The target is CLUMA_CG012126, isoform A, from the non-biting midges (Chironomidae), possibly just one domain of it. Its site combines a strand rich in aromatic side chains with neighbouring helices and loops.

Target sequence: MNNIMGNEASEFHKQCLEAHNAYRKKHKVASLKLDKELCIYAQEWADSIAAKSVMQHRSNSKYGENIYYFYSSDPNHKVHGKDAVDVWYDEIKQHTFGVEPKTMGTGHFTQVVWKDSKHLGVGVSKNSKNQVFVVCNYDPPGNYVGRYKENVPKVGGF

Starting binder, an 85-residue minibinder: MKRVLEGKNYEVEIEDEEDEVVLNIRARLTRKEFRKLAERLKEVAKELGVDEYEFRSQMAFLAGFFGESGQPANITVRLPKAKKR

Modelled complex:
């Protein structure tokens, strides 16, 4: 059984999953399920990039990956699991449905709603500089070239 | 109150709050392109009374993100306004 990273981490995972699934429901795609091993995987990377103070995708990953960076000088400011997902999803306003994207400017949104993705892993890490890194991994990965039309429906579905 | 600063491959939503300014940055930029964005943000930050040290520190950190990566970045930075006595 995968470890829960403390009570706040458990609430963070739930919030992150619920936010994904609320958006996916709007697009009529199936809900994601949290996968404990994928959460461990995501957390390892979140801890690594927080320790290094860099924003960088994991090398040689077989999973999709969204990363969100947050900073506040106020150490009491909390990041909730929904916050990253809202920012990723907001890329929808730049997305053109029915065609292959020409840039990756909406790639976080398309991963959030990617029809064929089934499992979600969530990691979050805060370093001593008040930098917060949220990592989500997706299995199967999204953002396959040539597959956007069949995996990224409009609001209301295909 | 929100402003939007946008250009090729980026959009920044700027929220001017009582004690801080929030930058919501969505960007896919080279380091050189980010530095140009940072110069545009510097003028807005100065206008809105953002603490110069905090602004420069976060822009320097973010420039490191945009090296050779083509990765889209979603970033929220809350910057305090300069202290009042």
């Amino acid at each position: 059984m995968n470890n829960i990273m403390g009570n706040e981490a458990s609430e963070f995972h739930k919030q992150c999953l619920e936010a994904h699934n609320a958006y996916r429901k709007k697009h009529k795609v199936a809900s994601l399920k949290l996968d404990k091993e994928l959460c461990i995987y995501a957390q390892e990377w979140a801890d690594s990039i927080a320790a290094k103070s860099v924003m960088q995708h994991r090398s040689n990953s077989k999973y999709g990956e969204n990363i969100y960076y947050f900073y506040s000088s106020d150490p009491n400011h909390k990041v909730h699991g929904k916050d990253a997902v809202d920012v990723w999803y907001d890329e929808i306003k730049q997305h053109t449905f029915g065609v292959e994207p020409k840039t990756m400017g909406t790639g976080h949104f398309t991963q959030v709603v990617w029809k064929d993705s089934k499992h979600l892993g969530v990691g979050v890490s805060k370093n001593s500089k008040n930098q917060v890194f949220v990592v989500c991994n997706y299995d199967p990965p999204g953002n396959y070239v040539g597959r956007y039309k069949e995996n990224v429906p409009k609001v209301g579905g295909f | 109150m929100k402003r939007v600063l946008e250009g090729k491959n980026y959009e920044v939503e700027i929220e001017d709050e009582e004690d801080e300014v929030v930058l919501n940055i969505r960007a896919r930029l080279t380091r050189k392109e980010f530095r140009k964005l940072a110069e545009r943000l510097k003028e807005v930050a100065k206008e809105l009374g953002v603490d110069e040290y905090e602004f420069r520190s976060q822009m320097a950190f973010l420039a490191g993100f945009f090296g050779e990566s083509g990765q889209p970045a979603n970033i929220t930075v809350r910057l305090p306004k300069a202290k009042k006595r």

The binder's fourth strand pairs with the target's backbone at Tyr69 and Tyr71, while its second helix covers those side chains and the target's Ser53–Met55 loop. Every structure and outcome here comes from prediction, with no binding ever measured. Each mutant is compared with the parent, the best design so far.

How does R78I, in the binder's fourth strand, affect the predicted favourability of binding? It is essentially unaffected. Like arginine, isoleucine rests against the target's Phe70, Ser72 and His77 and keeps the backbone hydrogen bond to Tyr71. The charge seems dispensable, and the parent stays.

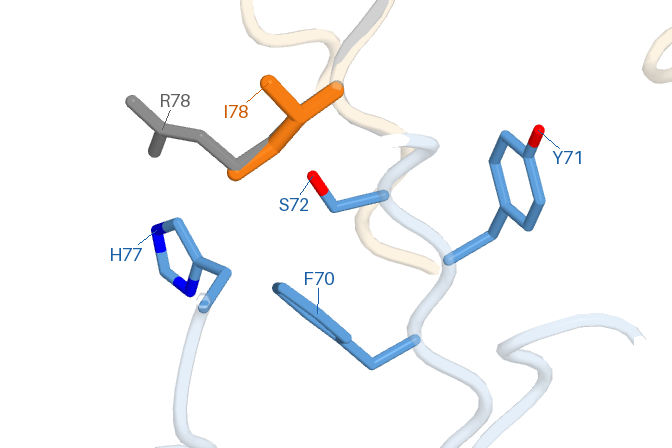
The R78I swap near the target's Phe70, Tyr71, Ser72 and His77, with the old side chain gray, the new one orange and target residues blue. Each close-up shows one of several predicted models, with close polar atoms joined by dashes; the text follows the consensus of the predictions, so the two can differ.

Should I expect Q58L, N74V and R78T together to leave binding intact, or change it? Change it, for the worse, by prediction. In the binder's second helix, Leu58 still touches the target's Tyr71 but lacks glutamine's hydrogen bond to Tyr69. In its fourth strand, Val74 gains the target's Tyr68 but gives up a hydrogen bond to His108, and the short Thr78 no longer reaches Phe70 or His77. Any of these losses could matter; the mutant is dropped.

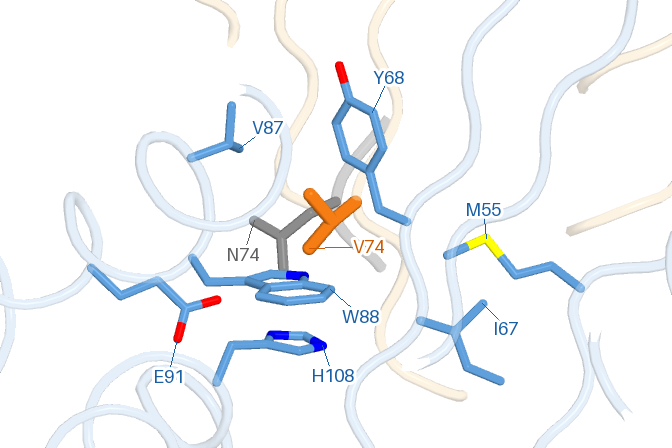
N74V among the target's Tyr68, Val87, Trp88 and His108.

Would you keep the A73S mutant or drop it? Either way; predicted binding hardly shifts. Both alanine and serine, in the binder's fourth strand, only graze the target's Met55 and His108. The added hydroxyl finds no partner on the target, and the parent stands.

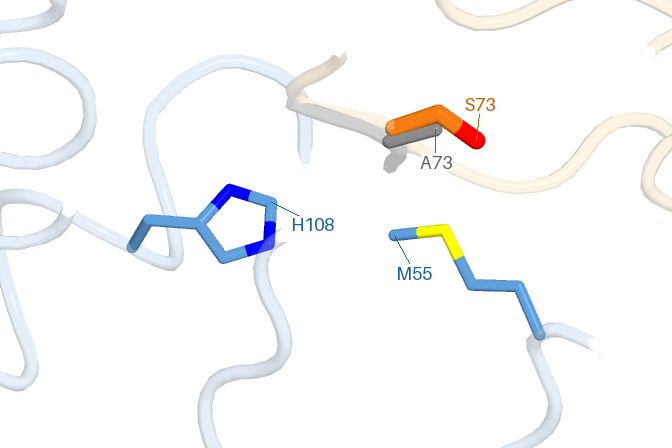
A73S beside the target's Met55 and His108.

What does N74M alone do to the computed favourability of binding? It stays about level. The binder's Asn74 lies against the target's Val87, Trp88 and His108, hydrogen-bonding to the histidine. Methionine loses that bond but keeps the packing and the backbone link to Tyr69, and also reaches Glu91. Extra packing may offset the lost bond. The swap is not carried forward.

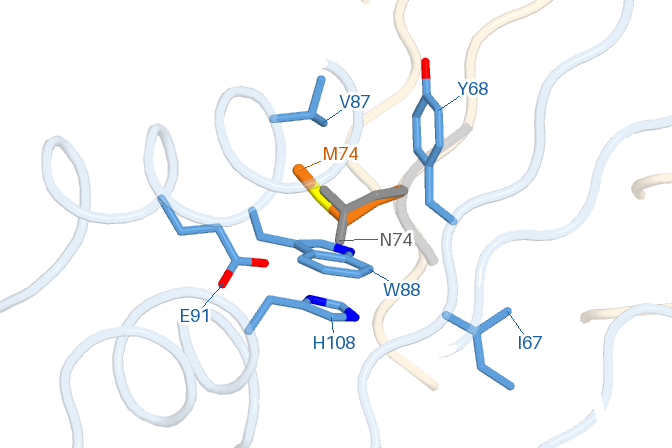
N74M with the target's Val87, Trp88, Glu91 and His108.

Should I expect Q58A to preserve binding, or change it? Change it, much for the worse, as modelled. The binder's Gln58 hydrogen-bonds to the target's Tyr69 and leans on Tyr71. With alanine, no reliable complex emerges, so there are no new contacts to read. This particular parent may depend on glutamine to seat its helix, and it remains the parent.

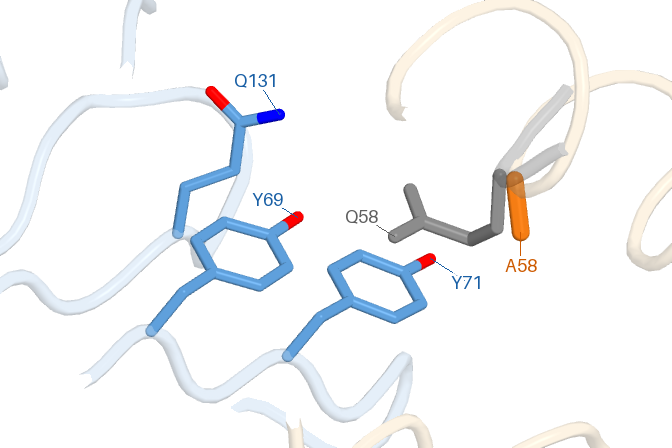
Q58A laid onto the parent's pose, near the target's Tyr69, Tyr71 and Gln131.

Would you keep or drop F65M, in the binder's second helix? Either way; modelled binding is about the same. Phenylalanine covers the target's Val54, Met55 and Tyr69, whereas methionine holds only Met55, and the binder's Pro72 slips off the target's His108. The aromatic ring appears inessential, though the contacts do not explain why these losses cost so little. The parent is retained.

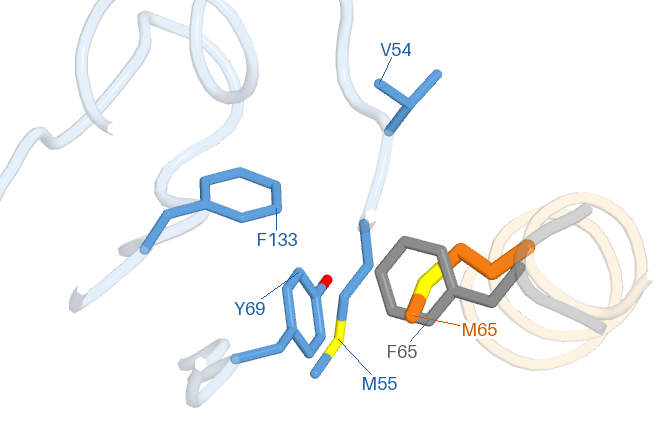
F65M near the target's Val54, Met55, Tyr69 and Phe133.

How is the predicted favourability of binding affected by R26D, Q58I and N74F together? It goes down. In the binder's third strand, Asp26 trades arginine's salt bridge with the target's Asp90 for a position near the like-charged Glu91. Ile58 cannot hydrogen-bond to the target's Tyr69, and Phe74 gains packing on Glu91 but loses the bond to His108. The binder's Glu11 and Pro72 also part from the target's Lys93 and His108, respectively. Charge repulsion is a plausible cause, but it is not isolated. The mutant is discarded.

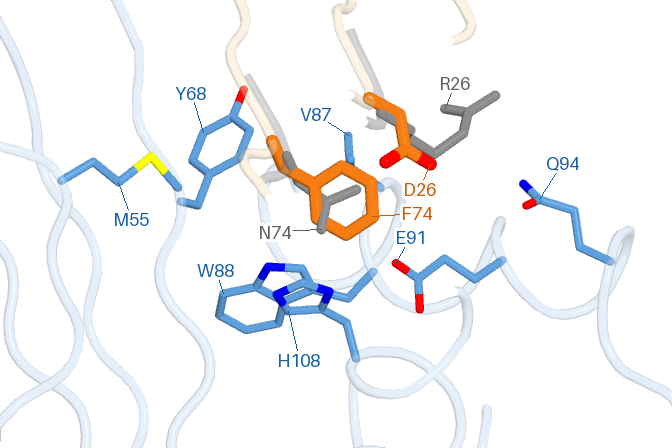
N74F and R26D with the target's Val87, Trp88, Glu91, Gln94 and His108.

Should I expect F61L, in the binder's second helix, to leave binding intact, or change it? Change it, for the better, according to the prediction. Phenylalanine contacts the target's Ser53, Tyr69, Gln131 and Phe133, while leucine merely brushes Gln131, and the binder's Pro72 leaves the target's His108. These losses do not explain the gain; perhaps a smaller side chain lets the helix settle more comfortably. This mutant becomes the parent.

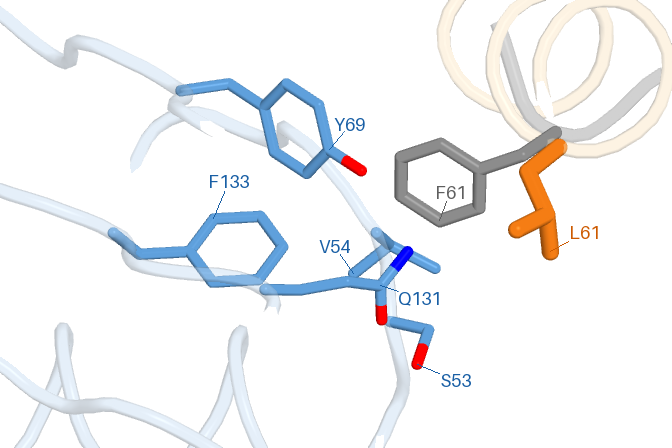
F61L beside the target's Ser53, Tyr69, Gln131 and Phe133.

Would you keep the T76F mutant or drop it? Drop it; predicted binding suffers badly. The binder's Thr76, midway along the paired strand, hydrogen-bonds to the target's Tyr68, sits against Tyr68 and Phe70, and makes backbone bonds to Tyr69 and Tyr71. Phenylalanine yields no dependable pose. Its ring is probably too large for a spot already lined with aromatics.

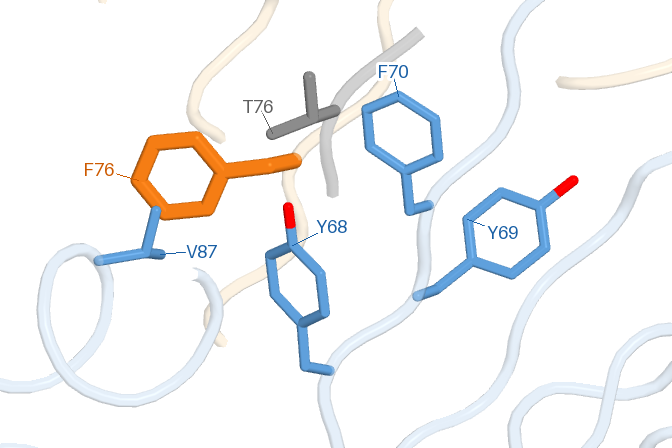
T76F among the target's Tyr68, Tyr69, Phe70 and Val87.

What happens to the computed favourability of binding with Q58A, F65I and T76V together? It goes up. The binder's Ala58 keeps contact with the target's Tyr71 without bonding to Tyr69. Ile65 leaves the target's Phe133, adds Ser53 and forms a backbone hydrogen bond with Met55. Val76, similar in shape to threonine, preserves the packing and strand pairing without the hydroxyl bond to Tyr68.

Elsewhere, the binder's Leu61 now meets the target's Tyr71 and Lys129, and its Glu54 switches its hydrogen bond from Tyr71 to Ser73. The binder's Arg28 and Pro80 lose the target's Thr103 and Ser73, respectively. The helix seems to have reseated, which may be why Ala58, so costly earlier, is now accommodated. No single swap earns the credit, and all three pass into the new parent.

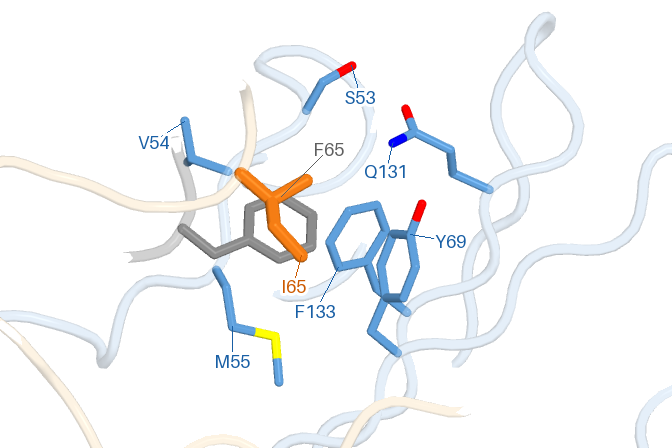
F65I near the target's Ser53, Val54, Met55, Tyr69 and Phe133.

Should I expect L61W, N74E and V76T together to preserve binding, or change it? The prediction is a large change for the worse. In the parent, Leu61 touches the target's Tyr71 and Lys129, Asn74 hydrogen-bonds to its Glu91 and His108, and Val76 fits against its Tyr68 and Phe70. The mutant has no trustworthy pose. Tryptophan could crowd the helix and glutamate could repel the target's Glu91, while threonine only restores the starting residue. The causes cannot be separated, and the parent stays.

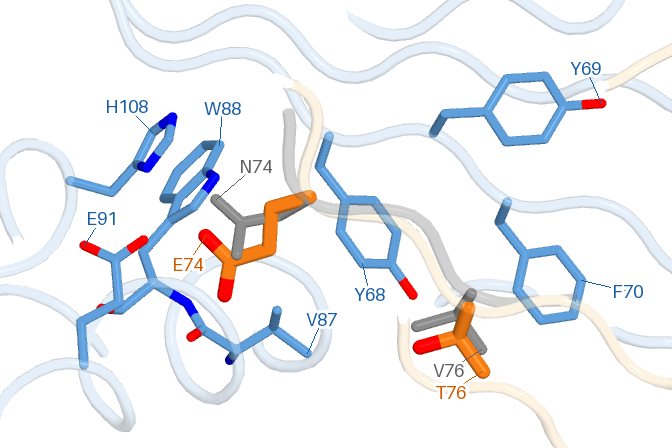
N74E and V76T laid onto the parent's pose, near the target's Tyr68, Phe70, Glu91 and His108.

Would you keep or drop V77L, in the binder's fourth strand? Drop it; modelled binding falls sharply. Valine contacts the target's Tyr71, and leucine reaches Tyr69 as well, but the binder's Glu54 loses its hydrogen bond to the target's Ser73. The contacts hardly account for so large a fall. Leucine may wedge the helix out of place, or suit a strand less well than β-branched valine.

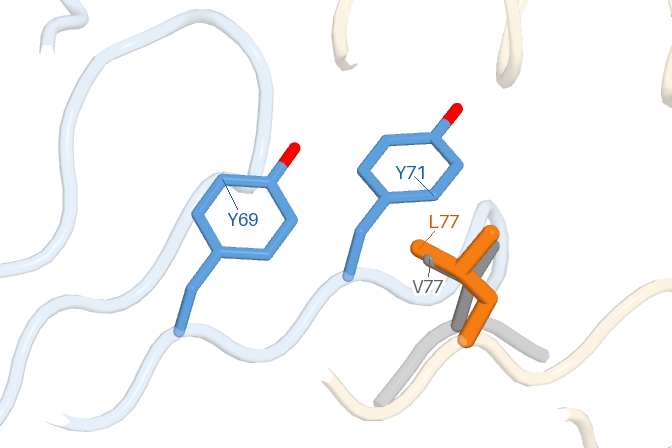
V77L beside the target's Tyr69 and Tyr71.

How does E54R, in the binder's second helix, affect the predicted favourability of binding? It barely moves. Glutamate hydrogen-bonds to the target's Ser73, whereas arginine simply lies against it. Neither that bond nor the sign of the charge looks decisive, and the parent is unchanged.

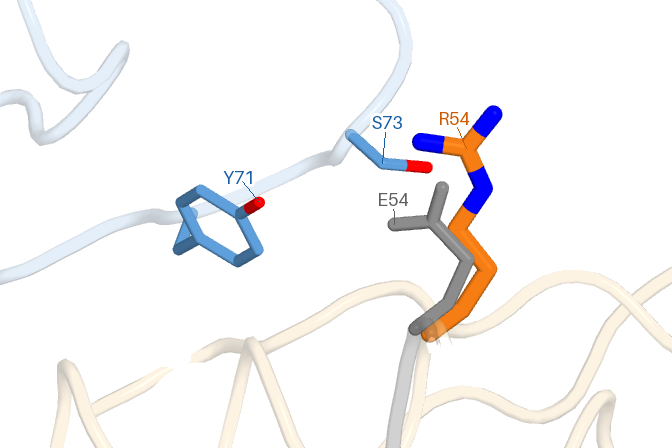
E54R near the target's Tyr71 and Ser73.

Should I expect Q71I, in the loop before the binder's fourth strand, to leave binding intact, or change it? Change it, for the better, as computed. Glutamine touches the target's His57 and hydrogen-bonds to its backbone. Isoleucine gives up the bond but packs against both His57 and Met55. Covering the nonpolar methionine is probably worth more than the polar link. This mutant is the new parent.

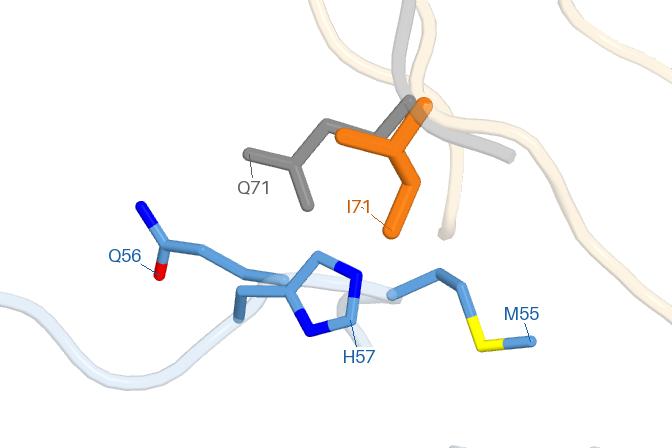
Q71I with the target's Met55, Gln56 and His57.

Would you keep the P72R mutant, in the same binder loop, or drop it? Either way; predicted binding is little changed. Proline only skims the target's His108. Arginine forms a salt bridge with the target's Glu91, rests on Gly105 and hydrogen-bonds to its backbone. Immobilising a long side chain and losing proline's rigidity may cancel these gains. The parent stays.

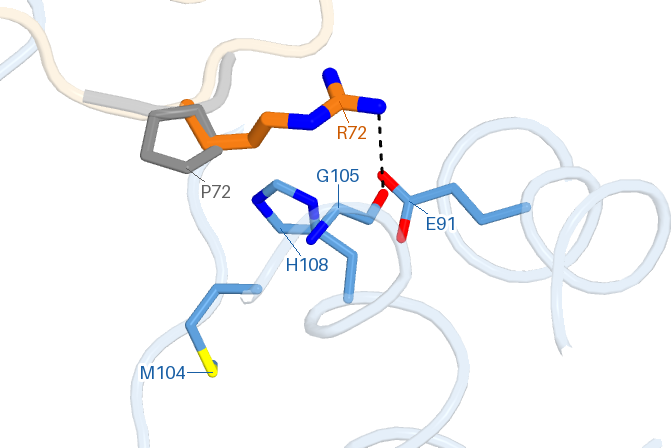
P72R near the target's Glu91, Met104, Gly105 and His108.

The best design overall carries Q58A, F61L, F65I, Q71I and T76V. It is predicted to bind far better than the starting binder, with a confidently modelled interface.

Final sequence: MKRVLEGKNYEVEIEDEEDEVVLNIRARLTRKEFRKLAERLKEVAKELGVDEYEFRSAMALLAGIFGESGIPANIVVRLPKAKKR

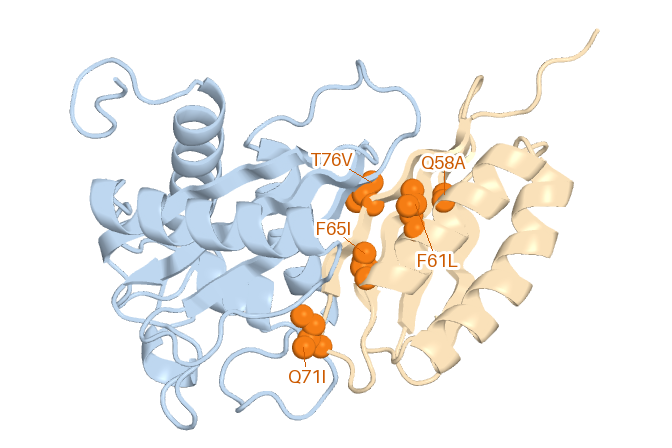
The final complex, with the target pale blue, the binder pale orange and side chains that differ from the start as orange spheres.

The predictions favour a binder whose strand, residues 74–78, pairs with the target's Tyr69 and Tyr71, with compact β-branched side chains at binder positions 76 and 77. Asn74 fits against the target's Val87, Trp88 and His108, though methionine also serves. Around this strand, they favour modest aliphatic side chains: the binder's Leu61 by the target's Tyr71, Leu62 on Tyr69, and Ile65 and Ile71 on the Met55 loop. Ala58 is favoured only in the company of Leu61, Ile65 and Val76. The binder's Glu13 and Arg26 retain salt bridges to the target's Lys93 and Asp90, although their value is not tested alone.

Binder positions 54, 72, 73 and 78 each tolerate the single swap tried. The predictions argue against phenylalanine at 76 and leucine at 77 and, less certainly, against bulky aromatics at 61 or acidic side chains facing the target's Asp90 and Glu91. Throughout, fit appears to matter more than the sheer number of contacts.